Side-chain replacements in a minibinder against pyridoxamine 5'-phosphate oxidase

The target was pyridoxamine 5'-phosphate oxidase from Nocardia terpenica.

Target sequence: MTDLTDGRRLSPEEALRRLAGISFGRIVYTRFALINMHPADHLVDGGAIVVRAHPEGLTLTTEPQVVLYQADTIDHFTRTGWFVTATGMSEEVIDPVDRARYERFLTAHTLNTDRDDRIICIRPAITFGTVYSRLGPVLS

Starting binder sequence: DDDDDDLSFSGLSIEEVFEEVQKEQDFLFKKLKKNLTSKQQKQAKLLFTLSVFVILDYYYFFFYPKN

A model of the two together, with the target as the first chain:
Amino acid sequence: MTDLTDGRRLSPEEALRRLAGISFGRIVYTRFALINMHPADHLVDGGAIVVRAHPEGLTLTTEPQVVLYQADTIDHFTRTGWFVTATGMSEEVIDPVDRARYERFLTAHTLNTDRDDRIICIRPAITFGTVYSRLGPVLS
Amino acid sequence: DDDDDDLSFSGLSIEEVFEEVQKEQDFLFKKLKKNLTSKQQKQAKLLFTLSVFVILDYYYFFFYPKN
């Protein structure tokens, strides 16, 4: 019995919709010419990805830079699911009123509400995603 | 109905997948860099390289599980 897997490219709109359906991923950025990766909670608001990340180990500067946000639902047992990457400019949310607004939305989606967390808005310029599915019977 | 370029990686060799992914990422990078400073372009290049490796890693995971 041969497992058949199909991979299909997601449109940018579909990729963002899938990203909006989950709340956890990772922000990837460069610092001192090195790639850094940091876990984060997120939501999607008006086409932007709003990220909350614990400050420990997060060396991303507050000035705008090119970052990549990545999330997935890949199940290694069934070998199905999708992944999405979104590349765009970061913008730190510093204003207390704006922070409070986003914290309320993020709190509704997660259990971790550390008040020292950084809130970063990413406006995607490039979105890429692939969904993987099985073509034949799958028993899980 | 088929509406995307490069819709499936099934049946491609690893070299063919690399070439297709690289072409797409180059195209997207050229679109992105138009509004970037030199520093931001270097940032994007490193992230572009990571994206290619991530896509290839998923390709190996999904399409080369057999003996």

All structures were modeled, and every statement about binding is a prediction drawn from those models rather than a measurement.

In round 1, F48→M in the binder's second helix was predicted to stabilize the complex. The starting binder could not be placed reliably on the target, whereas the variant could, with M48 lying against target I126. A flexible methionine may have fitted where a rigid ring did not. This variant became the working design.

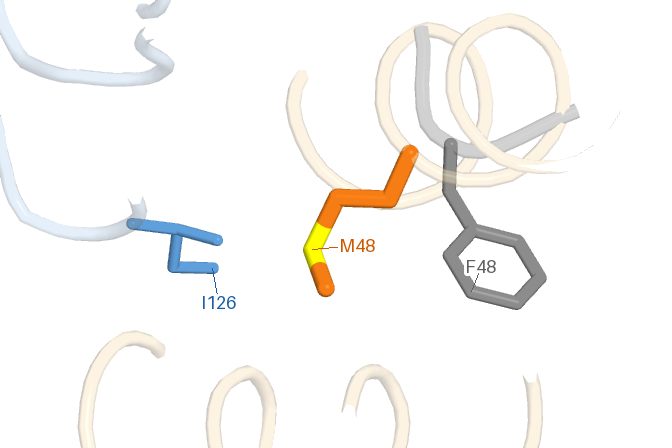
F48→M beside target I126, with the old side chain in gray, the new one in orange and target residues in blue. Only one of the repeated predictions is pictured each time, with dashes for its possible hydrogen bonds; the text follows the consensus of the predictions, so the two can differ.

Round 2 tested L46→F in the same helix, which ranked lower than the working design. Leucine had rested against target T30 and I35, but with phenylalanine the binder's placement became uncertain. The ring was probably too bulky for this site, and L46 was retained.

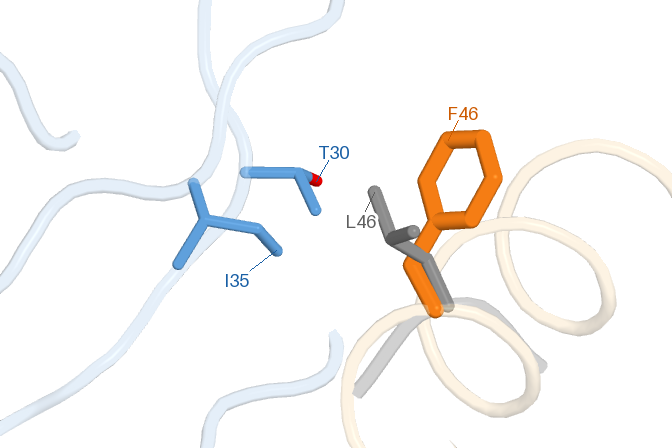
L46→F with target T30 and I35.

With F62→I, near the end of the second helix, the round 3 variant was expected to be a stronger binder. Isoleucine touched the same target residues as phenylalanine: T5, I74, R79 and Y132. Binder Y58 gained contact and a hydrogen bond with target D72, while binder L7 and S8 lost hydrogen bonds to the target's N-terminal segment. The smaller side chain may have let the helix settle closer to D72. The replacement was carried forward.

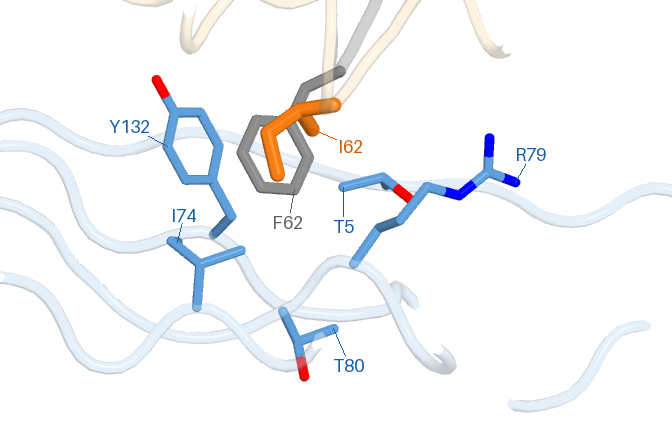
F62→I with target T5, I74, R79, T80 and Y132.

In round 4, F9→Y in the binder's N-terminal loop left the ranking essentially unchanged. Phenylalanine had only grazed target G7 and Y132. Tyrosine lay against target F128, but binder L50 lost contact with target I35. The gain and loss may have offset each other, and F9 was kept.

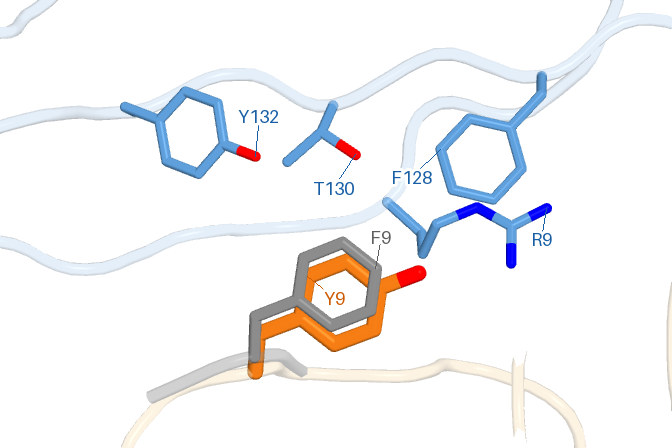
F9→Y with target R9, F128, T130 and Y132.

Round 5 introduced E24→T in the first helix, and the variant was predicted to bind more weakly. Glutamate had formed a salt bridge with target R9, which the short, neutral threonine exchanged for contact with target F128. Binder S8 and F9 gained contacts with target D6, G7 and T130, but these apparently did not make up for the charge pair. E24 stayed.

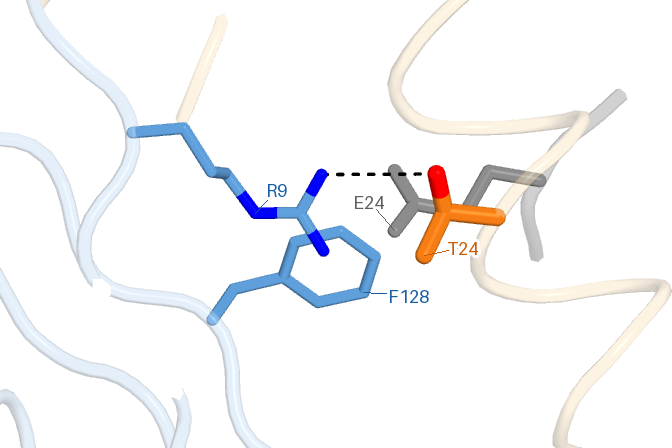
E24→T with target R9 and F128.

The second-helix pair I55→A/F61→Y ranked higher in round 6. Alanine kept isoleucine's contacts with target F83 and F128 despite its smaller size. Y61 remained against target I74 and R79, lost the contact with H76, and hydrogen-bonded to R79 through both its backbone and its side chain. Binder S8, F9 and V54 also gained contacts with target D6, T130 and T85, respectively. Either reduced crowding or the added hydrogen bonds could have helped, but the replacements were not tested separately. Both entered the working design.

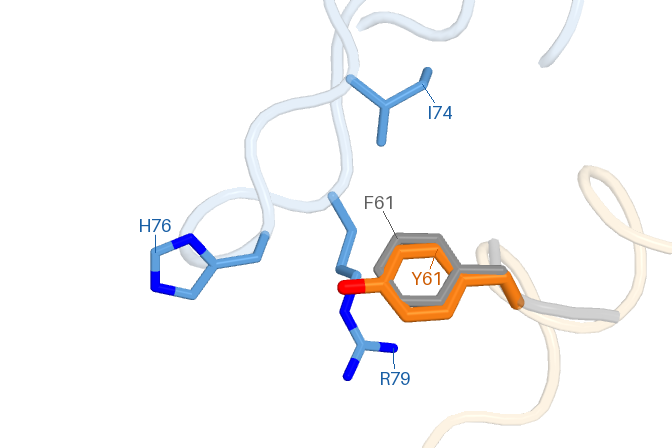
F61→Y with target I74, H76 and R79.

The loop replacement S10→T, in round 7, had no appreciable effect on predicted binding. Threonine preserved serine's hydrogen bond to target D6 and added one to the backbone of target T5. An exposed hydrogen bond may be worth little when water can serve as the partner instead. S10 was retained.

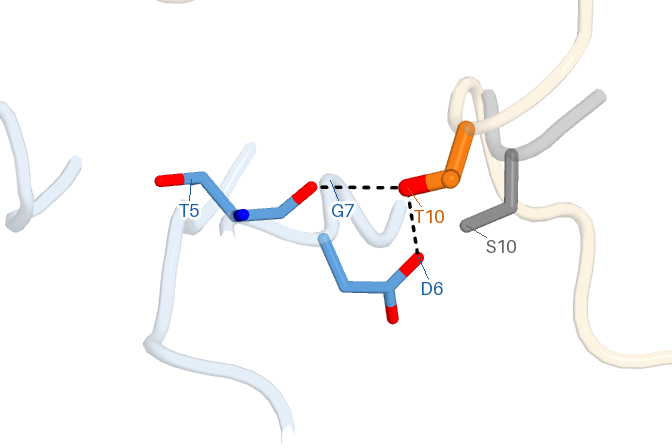
S10→T with target T5, D6 and G7.

In round 8, L47→N/I62→L in the second helix was predicted to destabilize the complex severely. L47 had sat among target V28, V66, V67 and L68, and I62 against target T5, I74, R79 and Y132, but the variant had no dependable position on the target. A polar amide in the hydrophobic patch around binder position 47 was a plausible cause, although the altered branching at 62 could also have contributed. Neither replacement was kept.

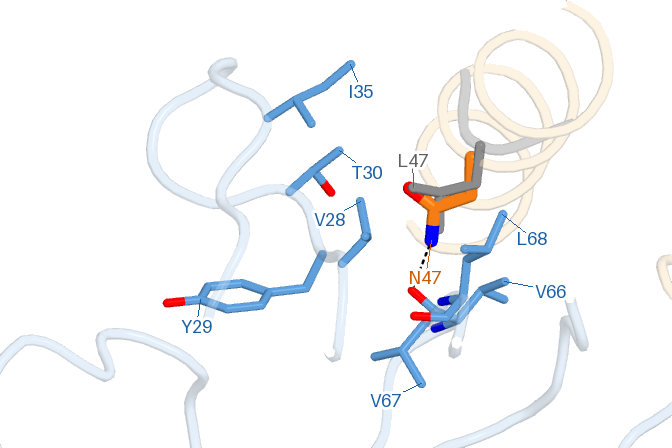
L47→N with target V28, Y29, T30, I35, V66, V67 and L68.

Round 9 placed F63→L at the end of the second helix, giving a variant expected to be a weaker binder. Phenylalanine had lain against target T5 and Y132, whereas leucine only brushed T5. Binder E24 gained contact with target F128, but the larger aromatic side chain seemed necessary to reach Y132. F63 remained.

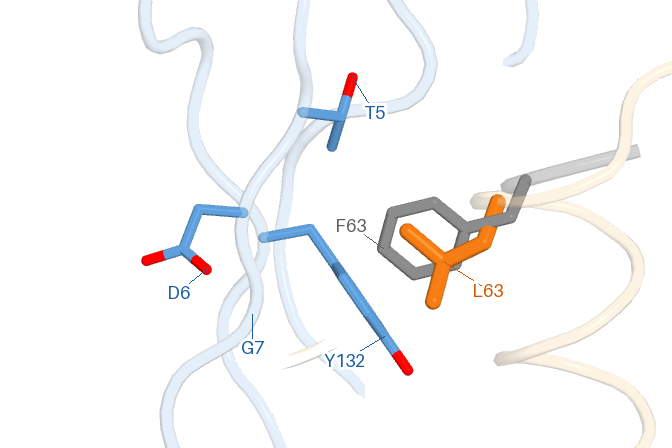
F63→L with target T5, D6, G7 and Y132.

In round 10, Q43→L in the second helix ranked far lower. Glutamine had contacted target Q65 and V66 and hydrogen-bonded to the V66 backbone. Leucine, whose side chain cannot form that bond, lay against target T30 instead. Binder S8, Q40 and L46 also lost their respective contacts with target D6, M89 and T30. The amide probably helped hold this part of the helix in register, and Q43 was kept.

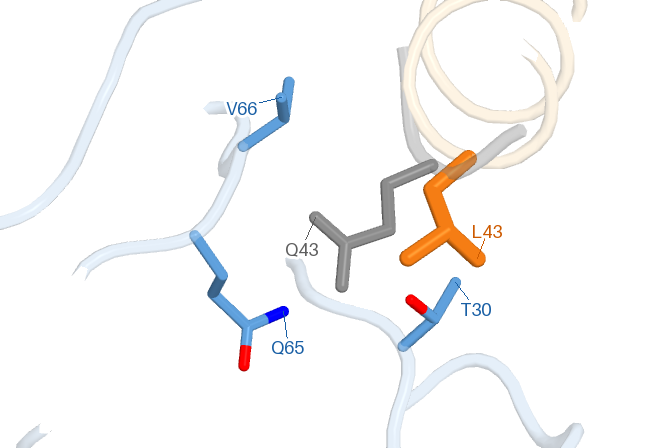
Q43→L with target T30, Q65 and V66.

Round 11 tested F9→H, which was predicted to bind about as tightly as the working design. Phenylalanine had touched target T130 and shared a backbone hydrogen bond with target G7. Histidine instead contacted target T5 and hydrogen-bonded to its backbone, while binder Q43 lost its packing against target V66. As with tyrosine, the partners changed without benefit, suggesting an adaptable loop. F9 again stayed.

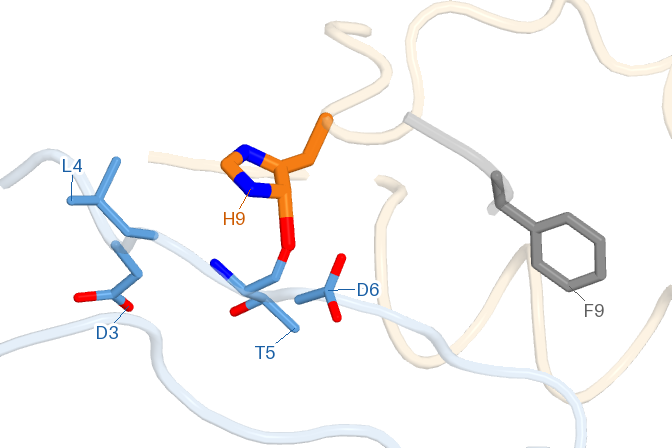
F9→H with target D3, L4, T5 and D6, the old binder superimposed on the new pose.

The round 12 variant, E24→P/Y58→R, was expected to be a much weaker binder. E24 had paired with target R9, while Y58 in the second helix had hydrogen-bonded to target Q70 and D72 and lain against D72, I74 and F83. The variant could not be docked with any certainty. Proline removed a charge and may have distorted the first helix, and arginine removed an aromatic ring, so either could have been responsible. Both were discarded.

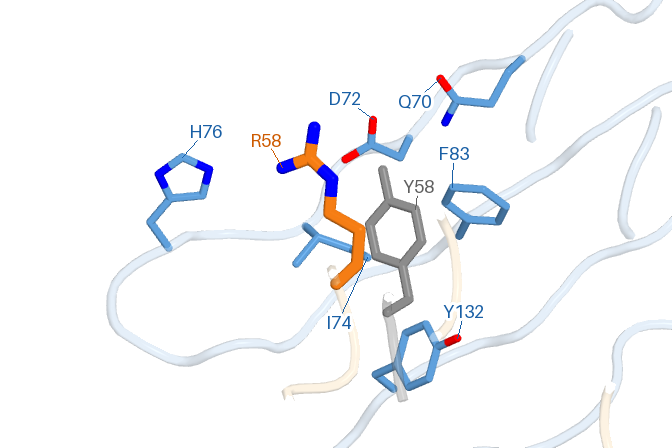
Y58→R with target Q70, D72, I74, H76, F83 and Y132.

In round 13, F29→M/Q40→N, with one replacement in each helix, was predicted to destabilize the complex. F29 had made only glancing contact with target I126, and methionine made no persistent contact at all. The shorter N40 still reached target V66 but no longer M89, and binder V54 lost contact with target T85. Reduced coverage could explain the result, though it could not be assigned to either replacement. The working design was unchanged.

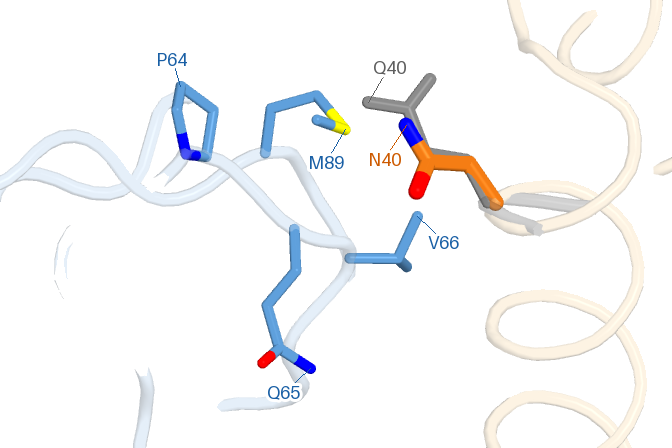
Q40→N with target P64, Q65, V66 and M89.

With Q43→F, the round 14 variant was predicted to bind more weakly. Like leucine, phenylalanine lay against target T30 and gave up glutamine's contacts with target Q65 and V66, including the hydrogen bond. Binder Q40 and V54 lost contact with target M89 and T85, respectively. The penalty was milder than with leucine, but both results suggested that hydrophobic bulk could not stand in for the amide. Q43 was retained.

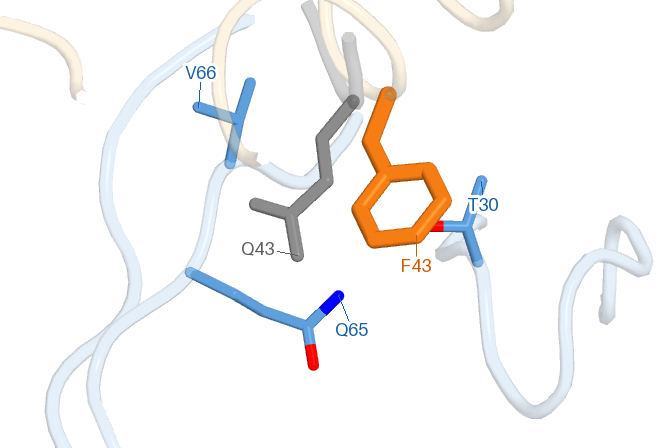
Q43→F with target T30, Q65 and V66.

Round 15 tested Y58→K alone, and it ranked far lower. Tyrosine had combined hydrogen bonds to target Q70 and D72 with packing against D72, I74 and F83; with lysine, no reliable arrangement of the complex emerged. Although a positive charge might seem suited to D72, this result and the earlier arginine variant suggested that the site favored a ring with a polar tip. Y58 was kept.

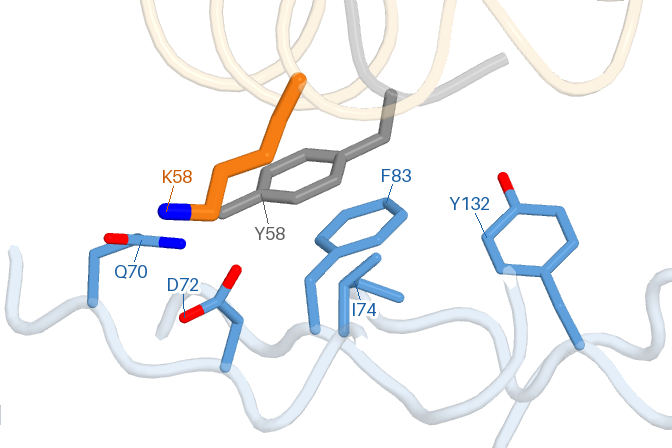
Y58→K with target Q70, D72, I74, F83 and Y132, the variant superimposed on the earlier design's pose.

In round 16, A44→I/P65→R was predicted to destabilize the complex substantially. I44, in the second helix, touched target V66 as alanine had, but binder L36 lost contact with V66, and binder Q43 lost both its Q65 contact and its hydrogen bond. In the binder's C-terminal loop, proline had skimmed target R79, and arginine brought a second positive charge near it. Crowding and repulsion were both plausible but could not be separated. Neither replacement was adopted.

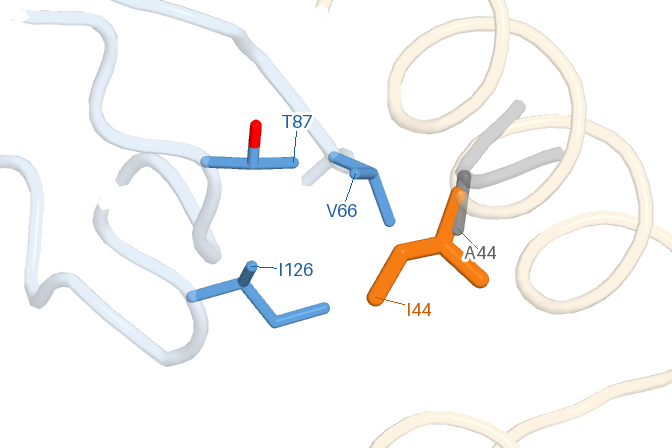
A44→I with target V66, T87 and I126.

For L47→M in round 17, the predicted stability of the complex was about the same. Methionine kept leucine's contacts with target V28, V66, V67 and L68 and also reached Y29, while binder L46 lost contact with target T30. The patch appeared to accept either nonpolar side chain, and L47 remained.

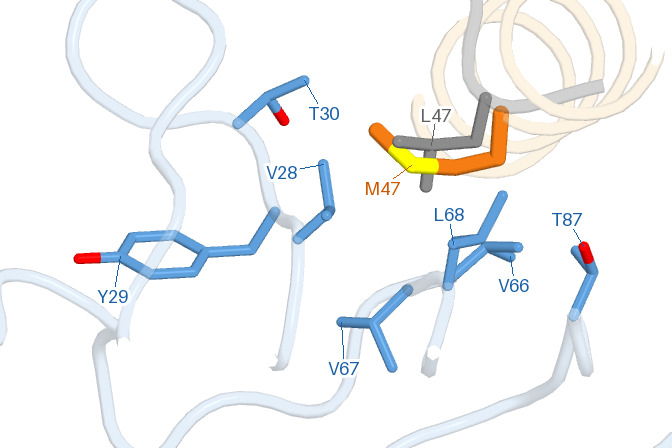
L47→M with target V28, Y29, T30, V66, V67, L68 and T87.

In round 18, V21→Y in the first helix was predicted to bind more tightly. Both side chains contacted target F128, but tyrosine offered a broader, aromatic surface, and binder Q25 now touched F128 too. Binder S8, F9 and L36 lost contacts with target D6, T130 and V66, respectively. Fuller coverage of F128 probably outweighed those peripheral losses, and the replacement was carried forward.

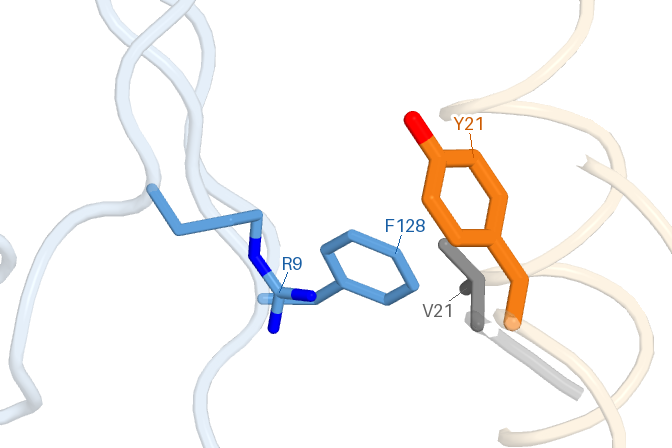
V21→Y with target R9 and F128.

The best design overall carried V21→Y/F48→M/I55→A/F61→Y/F62→I. It ranked far higher than the starting binder, and its interface was modeled with confidence.

Final binder sequence: DDDDDDLSFSGLSIEEVFEEYQKEQDFLFKKLKKNLTSKQQKQAKLLMTLSVFVALDYYYYIFYPKN

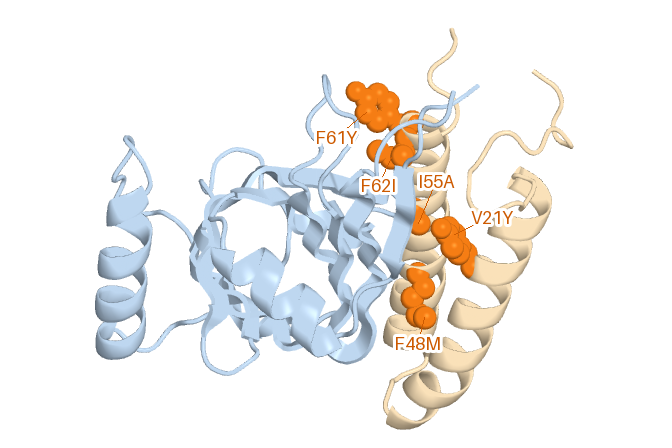
The final complex, with the target in pale blue, the binder in pale orange and side chains differing from the start as orange spheres.

Taken together, the predictions favored a binder whose second helix lay across the target's strands with closely fitted side chains. On the binder, these were leucine at 46 against target I35, leucine or methionine at 47 in the V28, V66, V67 and L68 patch, and methionine at 48 against I126. Farther along, they were isoleucine at 62 and phenylalanine at 63 beside target T5 and Y132. Alanine at 55 and tyrosine at 61 were favored as a pair, and tyrosine at 21 in the first helix covered target F128.

The favored polar residues had specific target partners: binder E24 with R9, Q43 with the V66 backbone, and Y58 with Q70 and D72. The predictions disfavored phenylalanine at binder positions 46, 48 and 62, hydrophobic side chains at 43, lysine at 58, threonine at 24 and leucine at 63. Evidence against asparagine at 47, proline at 24, extra bulk at 44 and positive charge near target R79 came only from paired replacements and was less certain. The replacements tried at binder loop positions 9 and 10 offered no predicted advantage.